Design review: a nanobody against a lipoate–protein ligase from Thermoprotei

The target was lipoate–protein ligase from Thermoprotei, possibly a single domain of it, an enzyme of the family that attaches lipoate to proteins. Its sequence was: MIEVIKFYKEPKGKYVEIIAKADESCTIKEFLVNGDFFMIPPEAIDQLEDTLKGLRIVNVDELMDRVSKLLANTRVIGLGKNKLIELIRDVLSDIKSKCREHLK

The binder was a nanobody, numbered here sequentially along the chain rather than by an antibody scheme. The starting design was: QVKLEESGGGLVQAGGSLRLSCAASERPYSNSYMAWFRQAPGAEREFVAVINADDGTTYYADSVKGRFTISRDNAKVTVYLQMNNLKREDTAVYFCAVEERYYRGNLLYRELYWGQGTQVTVSS

A model of the two together, with the target as the first chain:
Amino acid sequence: MIEVIKFYKEPKGKYVEIIAKADESCTIKEFLVNGDFFMIPPEAIDQLEDTLKGLRIVNVDELMDRVSKLLANTRVIGLGKNKLIELIRDVLSDIKSKCREHLK
Amino acid sequence: QVKLEESGGGLVQAGGSLRLSCAASERPYSNSYMAWFRQAPGAEREFVAVINADDGTTYYADSVKGRFTISRDNAKVTVYLQMNNLKREDTAVYFCAVEERYYRGNLLYRELYWGQGTQVTVSS
């Protein structure tokens, strides 16, 4: 099981933590986003996590297109939406890199 | 489990004011957000206002900005919604919501709790 943890903290105490797990086939098994932010609608973060769970990381850009669609009609209070998207991309890229090394 | 109890709803004439309260059964964890939503008959639940219980940061829906004020008590277990210059479109059931973040073992959890709601009716 591949695990990636990405933590980001703004200078004024705002934080975001992403915990993701994937199997050897690069399939996402867990994707958790937590932090000092509030999403509107509040269910959108659960929908994002559920959408990513079970997806295989073949092309990070394709997954990020789905992420951007899911977040298109949301507001993120406390953390900029672009920063959240950037952190998600970083996590998916890290998983894919580690997944390729494992397959070797 | 956090339990939420709303109060302060009622019947009021347009242009009037009401103050809603939401009491949480226990203090939320650090950086918890406390919010108000509303739902008119036949409509989807919509966001009204949110406050970060720790640092006091607020955010309002455009439809209520300038008329509604969200606040909290010193113990950070009660949130208020002061509603001024009420309009007929403000008629709805108002719900408070609390988001908590906590660890259970090594797992980080995020949970959103809802109250049962309080009716606000604005008459002409």
């Amino acid at each position: 099981m591949i695990e990636v943890i990405k933590f980001y903290k703004e200078p004024k105490g705002k934080y975001v933590e992403i915990i993701a797990k994937a199997d050897e086939s690069c399939t996402i098994k867990e994707f958790l986003v937590n932090g000092d932010f509030f999403m509107i609608p509040p269910e959108a973060i659960d929908q994002l996590e559920d959408t990513l769970k079970g997806l295989r990381i073949v092309n990070v850009d394709e997954l990020m297109d789905r992420v951007s669609k899911l977040l298109a009609n949301t507001r993120v209070i406390g953390l900029g939406k672009n920063k959240l998207i950037e952190l998600i991309r970083d996590v998916l890229s890290d998983i894919k890199s580690k997944c390729r090394e494992h397959l070797k | 489990q956090v339990k939420l109890e709303e109060s302060g709803g009622g019947l009021v004439q347009a242009g009037g004011s009401l103050r809603l309260s939401c009491a949480a059964s226990e203090r939320p964890y650090s950086n918890s957000y406390m919010a108000w939503f509303r739902q008119a008959p036949g409509a989807e639940r919509e966001f009204v206002a949110v406050i970060n219980a720790d640092d006091g940061t607020t955010y309002y829906a455009d439809s209520v900005k300038g008329r509604f004020t969200i606040s909290r008590d010193n113990a950070k277990v009660t949130v208020y919604l002061q509603m001024n210059n009420l309009k007929r479109e403000d008629t709805a059931v108002y719900f408070c919501a609390v988001e908590e973040r906590y660890y259970r073992g090594n797992l980080l959890y995020r949970e959103l709790y809802w109250g049962q709601g309080t009716q606000v009716t604005v008459s002409s």

The structures and binding effects described here were all computed; none was measured. Whether any of these designs really binds is unknown.

The site on the target combined a greasy center with a charged rim. Phe37, Phe38, Ile40, Pro42, Ile45 and Ile77 supplied the nonpolar surface. Lys14 and Arg75 were basic, while Glu17, Asp36, Glu43, Asp46 and nearby Glu49 were acidic. The strand residues Val33, Asn34 and Gly35 offered backbone groups for hydrogen bonding. In the starting model, the binder's Tyr33, Ala35 and Val50 covered the phenylalanines, Asp55 paired with Lys14, and a long CDR3 ran along the strand to the helix carrying Asp46. Each mutant below was built on the running best and compared with it.

The first mutant carried R101P and L108I, both in CDR3. Arg101 had hydrogen-bonded to Asn34 and to the backbone of Gly35, and Leu108 had rested on Asn34. Variant R101P, L108I was annotated, by prediction, as strongly affinity-lowering, and the starting design stayed the running best. The binder could no longer be placed reliably, so no new contacts can be read. Proline has no polar side chain with which to replace arginine's hydrogen bonds, which may have contributed.

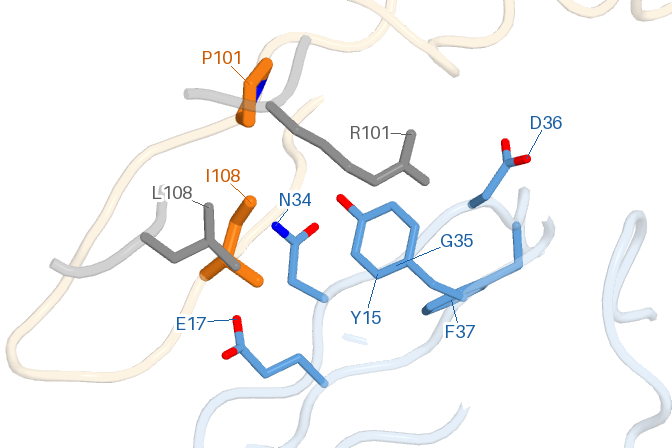
R101P and L108I beside target residues Tyr15, Glu17, Asn34, Gly35, Asp36 and Phe37, with old side chains gray, new ones orange and the target's residues blue, the variant laid onto the earlier design's pose. Each close-up shows one of several predicted models, with close polar atoms joined by dashes; the text counts only contacts that most of the models share.

The next mutant combined R101S with R110G. Arg101 made the contacts just described; Arg110, further along CDR3, formed salt bridges with Asp46 and Glu49, lay against Ile45 and hydrogen-bonded to the backbone of Val33. With R101S, R110G, the binder was predicted to bind the target less avidly, so it was set aside. The binder sat differently on the target: Ser101 now met Arg75, and Gly110 held nothing steadily. Glycine has no side chain to pair with the acidic residues, a likely part of the loss.

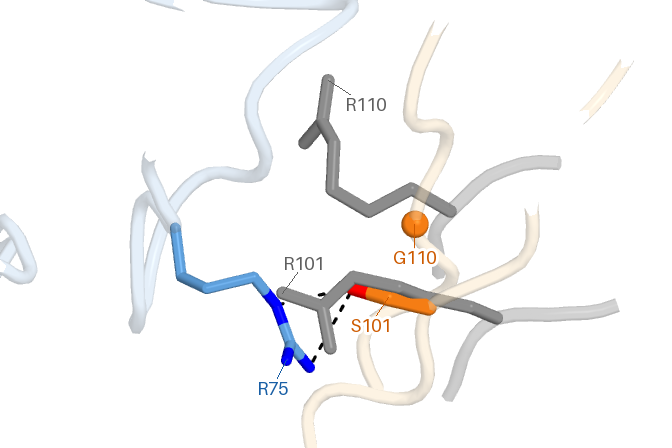
R101S and R110G near Arg75 of the target, with the old binder laid onto the new pose.

E99Q and Y109R came next, again in CDR3. Glu99 had lain against Phe38, and Tyr109 had no steady contact with the target. All told, the E99Q, Y109R variant was predicted to bind the target more strongly, and it became the running best, carrying Gln99 and Arg109 forward. Gln99 kept Phe38 and added a hydrogen bond to the backbone of Phe37, while Arg109 reached Leu32 and paired with Glu49. Elsewhere, Asn31 gained a hydrogen bond to Asp36, and Arg101 one to Tyr15. An uncharged amide beside the phenylalanines and a new charge pair both fit the gain, but the two were not separated.

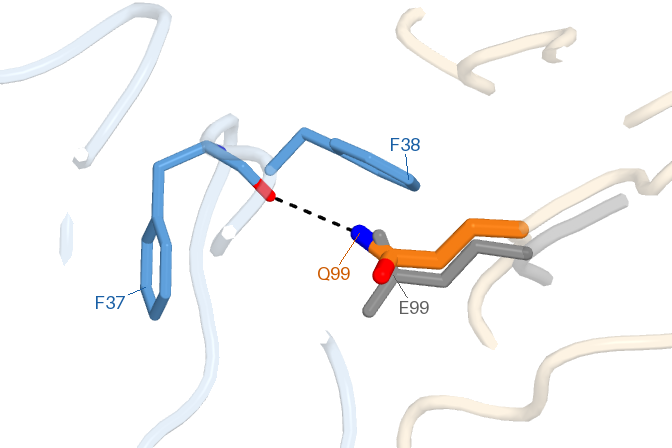
E99Q beside Phe37 and Phe38 of the target.

The following mutant held four mutations: P28I and Y33W in CDR1, Q99K and R109Y in CDR3. Pro28 touched nothing on the target; Tyr33 lay over Asp36, Phe37 and Phe38 and hydrogen-bonded to the backbone of Asp36; Gln99 and Arg109 made the contacts just gained. Once P28I, Y33W, Q99K, R109Y were introduced, the binder became, by prediction, a weaker binder, and the running best stood. Trp33 spread further, onto Ile77 and Gly78, but Lys99 lost its hydrogen bond and Tyr109 lost the pairing with Glu49. Those losses may have outweighed the larger aromatic surface.

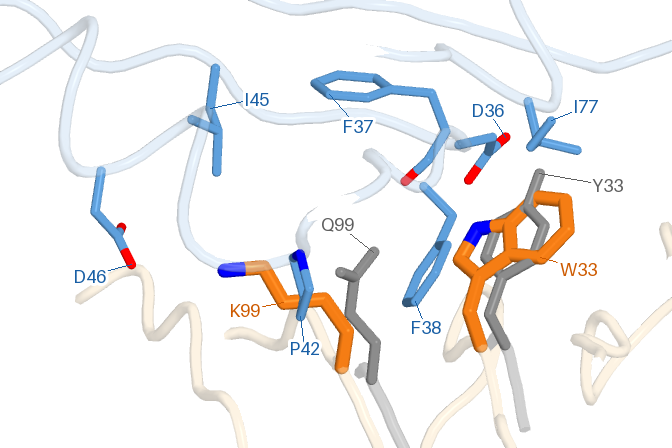
Y33W and Q99K among Asp36, Phe37, Phe38, Pro42, Ile45, Asp46 and Ile77 of the target.

D55Y and Q99F were then tried together. Asp55, in CDR2, paired with Lys14, and Gln99 held the backbone of Phe37 while resting on Phe38. Variant D55Y, Q99F was annotated as strongly affinity-lowering in the predictions, and it was not carried forward. No dependable placement came out of the modelling. Tyrosine cannot supply aspartate's negative charge, and phenylalanine cannot make glutamine's hydrogen bond; either could have hurt.

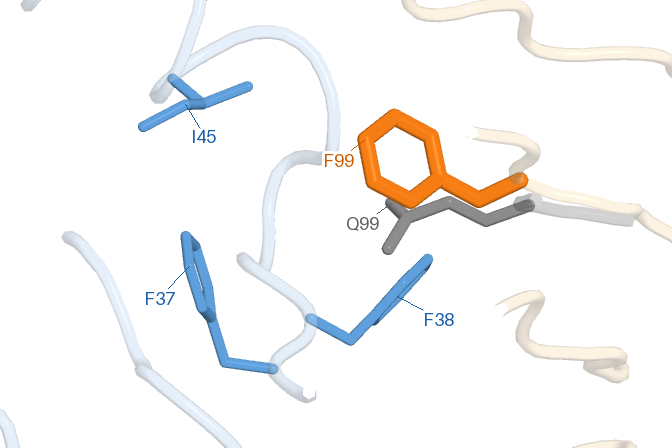
Q99F beside Phe37, Phe38 and Ile45 of the target.

Another mutant joined N52V in CDR2 to L108N, R109V and R110A in CDR3. Asn52 only grazed Lys14, Leu108 made a backbone hydrogen bond to Asn34, and Arg109 and Arg110 carried the salt bridges to Glu49 and Asp46. With N52V, L108N, R109V, R110A, the binder was predicted to bind the target far less avidly, and the running best was kept. Asn108 turned to Tyr15, Val109 made only slight contact with Asn34, and Ala110 had no steady contact. The pairing of Asp55 with Lys14 also disappeared. Losing two positive charges opposite acidic residues is the simplest explanation.

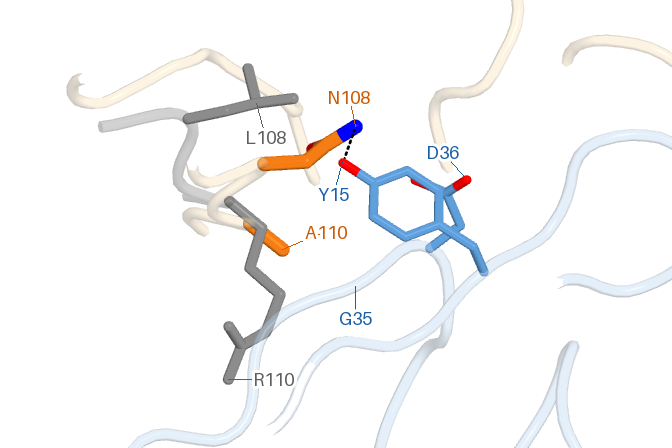
L108N and R110A near Tyr15, Gly35 and Asp36 of the target, with the old binder laid onto the new pose.

Y33S, V50L, Y59N and R110E were made together. Tyr33 and Val50 covered the phenylalanines, Tyr59 in CDR2 rested on Ile40, Arg75 and Ile77 with a hydrogen bond to Arg75, and Arg110 held Asp46 and Glu49. All told, the Y33S, V50L, Y59N, R110E variant was predicted to bind the target much more weakly, and it was dropped. The model gave no trustworthy placement. Glutamate at 110 would put a negative charge where the target is already negative, and the lost tyrosines would remove aromatic cover.

A smaller mutant carried only P28I and Q99K. Residue 28 was still clear of the target, and Gln99 still held the backbone of Phe37 and lay against Phe38. Once P28I, Q99K were introduced, the binder became a weaker binder by prediction, leaving the running best unchanged. Lys99 kept both of glutamine's contacts, so they do not explain the result. The visible loss was Arg109's salt bridge with Glu49; a charged lysine near the phenylalanines may also have been costly.

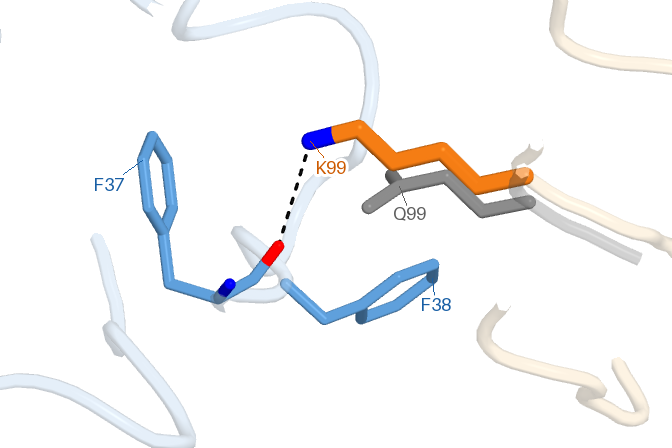
Q99K beside Phe37 and Phe38 of the target.

The next combination was V50A, N52G, Q99E and L112T. Val50 rested on Phe38, Asn52 grazed Lys14, Gln99 was as before, and Leu112, late in CDR3, covered Pro42. Variant V50A, N52G, Q99E, L112T was annotated, by prediction, as strongly affinity-lowering and went no further. Again the binder had no reliable position. Smaller or more polar side chains at 50 and 112 would offer less nonpolar cover, a plausible contribution that was not isolated.

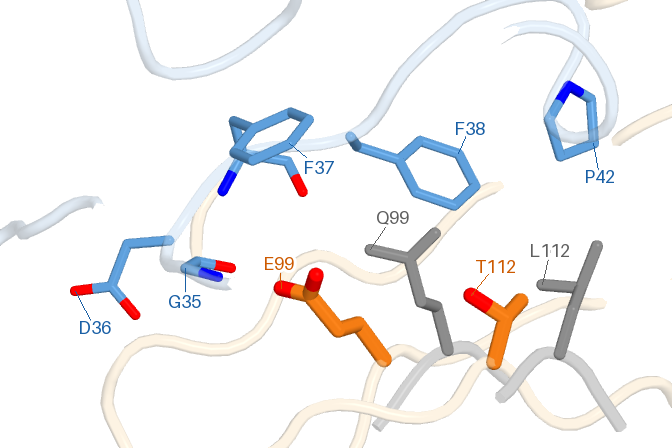
Q99E and L112T among Gly35, Asp36, Phe37, Phe38 and Pro42 of the target.

Y33F, R109K, R110H and L112Y followed. Tyr33 combined contacts to the phenylalanines with a hydrogen bond to Asp36's backbone, Arg109 and Arg110 reached the acidic Asp46 and Glu49, and Leu112 sat on Pro42. With Y33F, R109K, R110H, L112Y, the binder was predicted to bind the target far less avidly, and the running best remained in place. Phe33 kept the nonpolar contacts without the hydrogen bond, Lys109 found no steady partner, His110 merely brushed Val33, and Tyr112 covered Phe38 as well as Pro42. The added aromatic contact probably did not make up for the lost salt bridges.

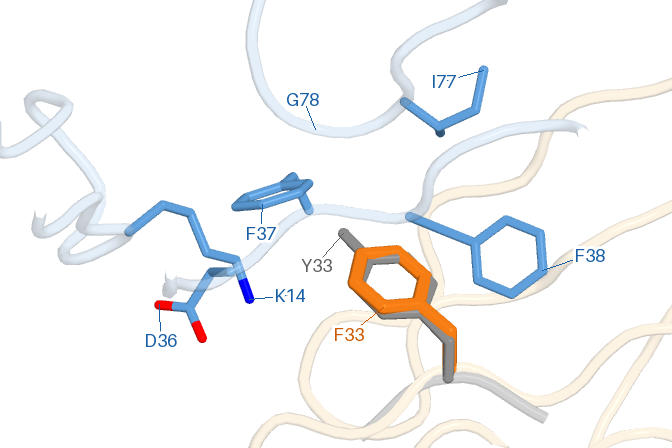
Y33F among Lys14, Asp36, Phe37, Phe38, Ile77 and Gly78 of the target.

D55M and R110H were paired next. Asp55 formed a salt bridge with Lys14, and Arg110 formed its own with Asp46 and Glu49. All told, the D55M, R110H variant was predicted to bind the target more weakly, and it was not adopted. Met55 still lay against Lys14, and His110 found Asn34, Phe37 and the backbone of Gly35, but neither restored the old charge pairs. Their loss is the likely reason, with no way to divide it between the two positions.

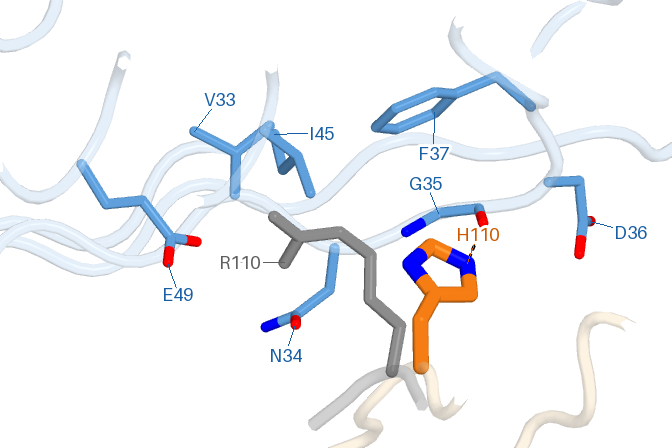
R110H among Val33, Asn34, Gly35, Asp36, Phe37, Ile45 and Glu49 of the target.

One mutant changed CDR1 and CDR2 only, with N31S, Y33V, A35K and N52D. Asn31 hydrogen-bonded to Asp36, Tyr33 covered the phenylalanines, Ala35 sat against Phe38, and Asn52 was close to Lys14. Once N31S, Y33V, A35K, N52D were introduced, the binder became a much weaker binder by prediction, and the running best held. No placement could be trusted. Lysine at 35 would bring bulk and charge to a spot where a small nonpolar residue had met Phe38, which may have been disruptive.

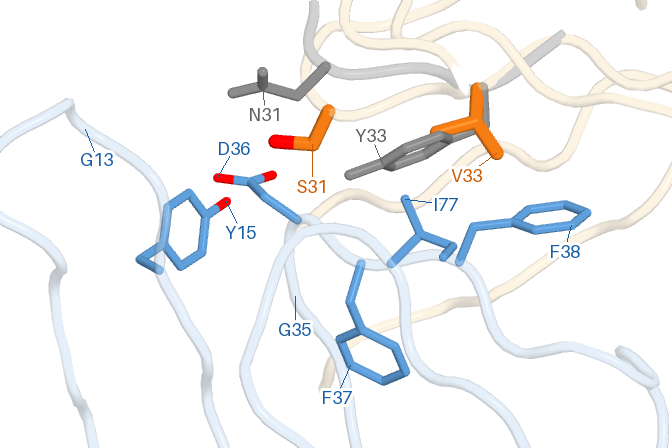
Y33V and N31S near Gly13, Tyr15, Gly35, Asp36, Phe37, Phe38 and Ile77 of the target, with the variant laid onto the earlier design's pose.

N31R, Y33W, N52D and R101S were then combined. Asn31 and Tyr33 were as described, Asn52 made little contact with Lys14, and Arg101 held Tyr15 and formed a salt bridge with Asp36. Variant N31R, Y33W, N52D, R101S was annotated as affinity-enhancing in the predictions and became the running best, with all four mutations retained. Arg31 took over the contacts with Tyr15 and Asp36, Trp33 reached Lys14 and Ile77 as well as the phenylalanines, Asp52 paired with Lys14, and Ser101 hydrogen-bonded to the backbone of Gly35. Asp55 lost Lys14, and Tyr59 lost Ile40 and its hydrogen bond to Arg75. The opposite charges at 31 and 52 suit their partners, though the gain belongs to the set.

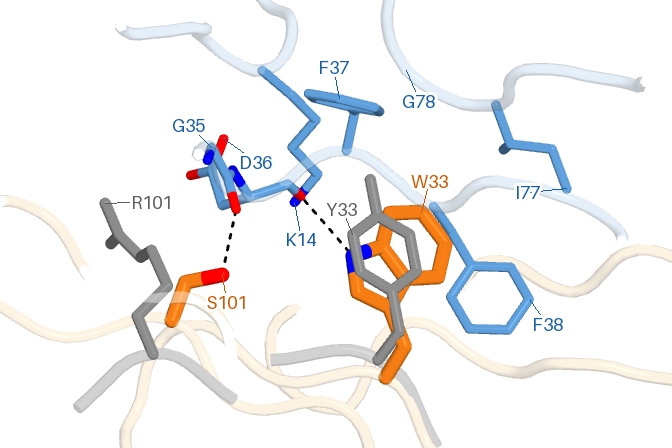
Y33W and R101S among Lys14, Gly35, Asp36, Phe37, Phe38, Ile77 and Gly78 of the target.

On that design came S101K, R109Y, R110F and L112I. Ser101 held Gly35's backbone and lay by Asp36, Arg109 now only skimmed Asn34, Arg110 kept its salt bridges to Asp46 and Glu49, and Leu112 rested on Pro42. With S101K, R109Y, R110F, L112I, the binder was predicted to bind the target far less avidly, and it was discarded. Lys101 made only slight contact with Gly35 and Asp36, Phe110 kept Ile45 without any charge pairing, and Ile112 still covered Pro42. Asp55 regained Lys14, which evidently did not compensate. The loss of arginine's charge at 110 is a likely factor.

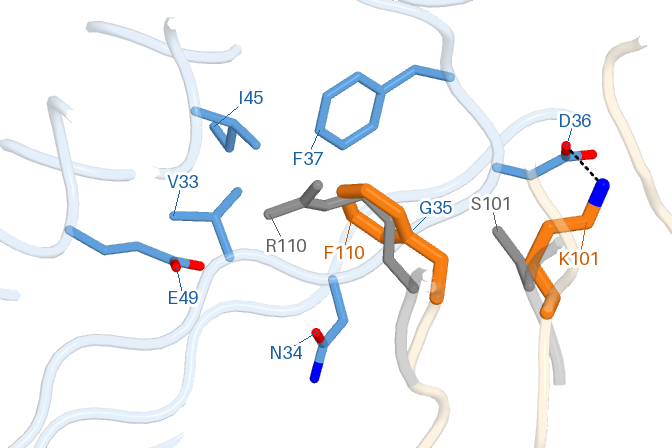
R110F and S101K among Val33, Asn34, Gly35, Asp36, Phe37, Ile45 and Glu49 of the target.

A53L, D54S and T57S in CDR2 were joined with L107H in CDR3. The three CDR2 residues had no steady contact with the target, and Leu107 lightly met Glu17 and Ile19. All told, the A53L, D54S, T57S, L107H variant was predicted to bind the target more strongly, and it became the running best. Ser54 hydrogen-bonded to Lys14, and His107 settled against Ile19; Leu53 and Ser57 still touched nothing. The new polar contact with Lys14 fits the gain, but the mutations were not tested apart.

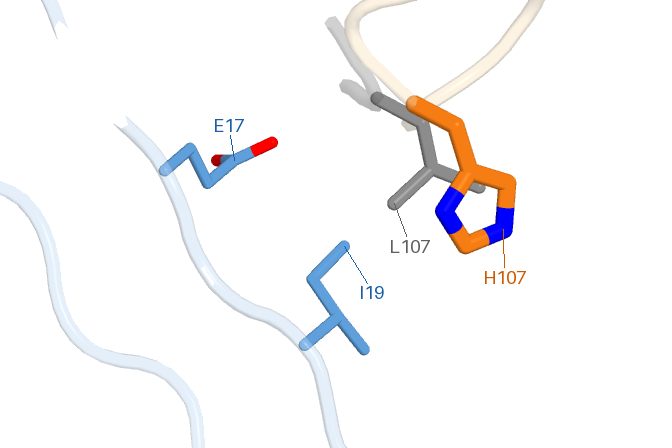
L107H beside Glu17 and Ile19 of the target.

E100L and N106G, both in CDR3, changed two residues without steady target contacts. Once E100L, N106G were introduced, the binder became neither a tighter nor a weaker binder by prediction, and the running best was retained. Neither new residue met the target. Small rearrangements followed nearby: Leu108 and Arg109 gained hydrogen bonds to Gly35 and Asn34, while Arg31 lost some of its contact with Tyr15 and Asp36. The near-neutral result fits two positions that take no direct part in the interface.

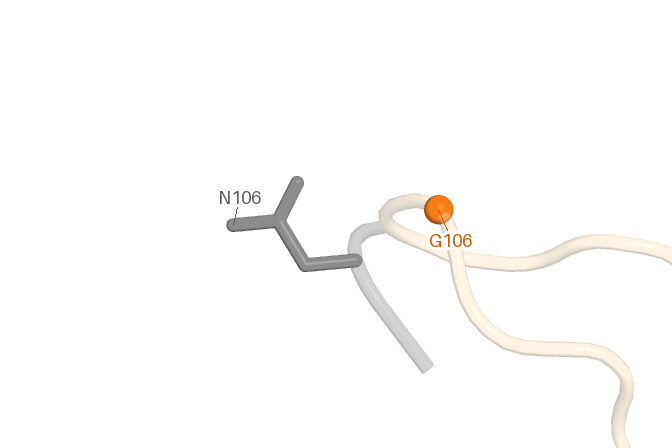
N106G, with no target residue close enough to be drawn.

V50L, D52T, Q99N and L108G were tested as a group. Val50 lay on Phe38, Asp52 paired with Lys14, Gln99 held Phe37's backbone, and Leu108 rested on Gly35 with a backbone hydrogen bond to Asn34. Variant V50L, D52T, Q99N, L108G was annotated, by prediction, as strongly affinity-lowering and was rejected. The binder shifted on the target. Leu50 kept Phe38 and Thr52 joined it, but Asn99 touched nothing steadily, Gly108 only neared Leu32, and Arg31 lost its salt bridge with Asp36. Threonine's lack of charge opposite Lys14 is one probable cost among several.

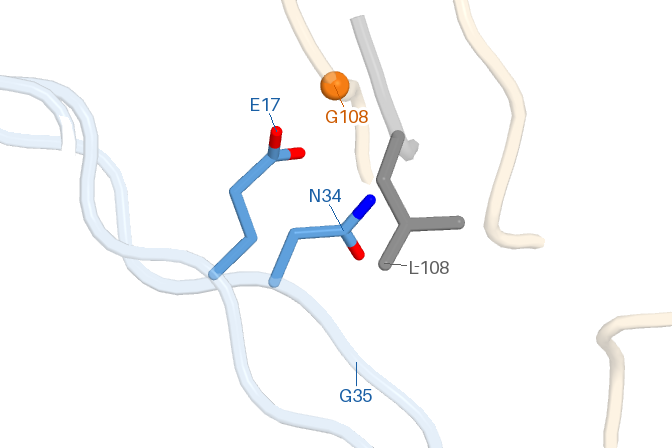
L108G near Glu17, Asn34 and Gly35 of the target.

Y59I was paired with R110V. Tyr59 now rested on Ile77, and Arg110 lay against Ile45 and formed a salt bridge with Asp46, with a backbone hydrogen bond to Asn34. With Y59I, R110V, the binder was predicted to bind the target less avidly, so the running best did not change. Ile59 kept Ile77, whereas Val110 moved to Asn34 and Gly35 and left Asp46 unpaired. The missing charge at 110 is the more visible loss.

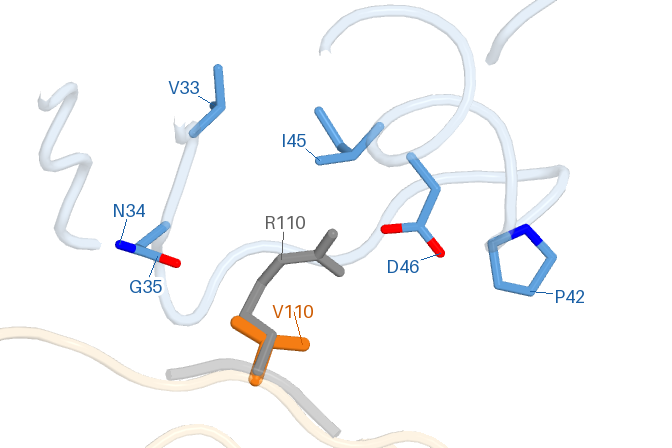
R110V among Val33, Asn34, Gly35, Pro42, Ile45 and Asp46 of the target.

S54E, S101L, R110K and L112A were the next set. Ser54 hydrogen-bonded to Lys14, Ser101 to the backbone of Gly35, Arg110 held Asp46 and Ile45, and Leu112 covered Pro42. All told, the S54E, S101L, R110K, L112A variant was predicted to bind the target much more weakly, and it was not kept. Glu54 came close to Asp36, Leu101 lay on Gly35 and Asp36 without serine's hydrogen bond, Ala112 scarcely met Pro42, and Gln99 lost Phe37's backbone. Lys110 kept a positive charge but turned to Gly35 and Phe37 instead of Asp46. Like charges at Glu54 and Asp36 probably added to the cost.

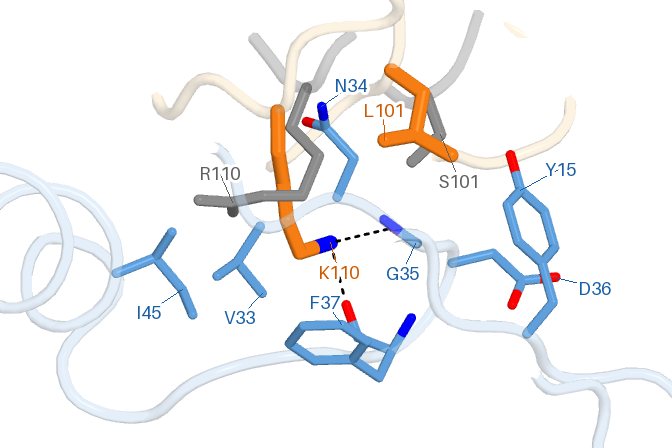
R110K and S101L among Tyr15, Val33, Asn34, Gly35, Asp36, Phe37 and Ile45 of the target.

The best design overall was therefore the one that combined E99Q and Y109R, then N31R, Y33W, N52D and R101S, then A53L, D54S, T57S and L107H. It was predicted to bind far more strongly than the starting design. Its sequence was: QVKLEESGGGLVQAGGSLRLSCAASERPYSRSWMAWFRQAPGAEREFVAVIDLSDGSTYYADSVKGRFTISRDNAKVTVYLQMNNLKREDTAVYFCAVQESYYRGNHLRRELYWGQGTQVTVSS

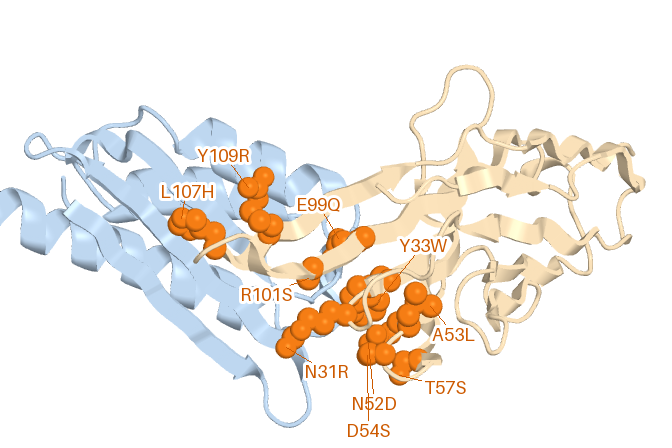
The whole final complex, with the target pale blue, the binder pale orange and the side chains that differ from the start shown as orange spheres.

Taken together, the predictions favored a binder that matched the target's charges around a nonpolar center. Position 110 gave the most consistent lesson: it called for arginine, opposite Asp46 and beside Ile45. Every replacement tried there, whether small, nonpolar, acidic, histidine or even lysine, came in a mutant predicted to bind more weakly, though always with other mutations. Lys14 wanted an acidic or polar partner, supplied in the final design by Asp52 and Ser54. Asp36 was met by Arg31, with Ser101 alongside; a glutamate at 54 risked crowding it with like charge.

At the center, Phe37 and Phe38 favored a broad aromatic residue at 33 that could also hydrogen-bond, and tryptophan served in the final design, although it also appeared in a mutant with a poorer predicted affinity. Valine at 50 and a small residue at 35 fit beside Phe38. Glutamine was the best choice tried at 99; both mutants with lysine there were predicted to bind less well. Leucines at 108 and 112 were worth keeping, against Gly35 and Pro42 respectively, but their replacements were never tested alone. Tyr59 can stay for its contact with Ile77, with the same caution. Positions 100 and 106 appeared tolerant and offered little to gain. The main things to avoid, as far as the predictions go, were uncharged or acidic residues at 110, added charge at 35 or 99, and the loss of nonpolar cover over the phenylalanines and Pro42.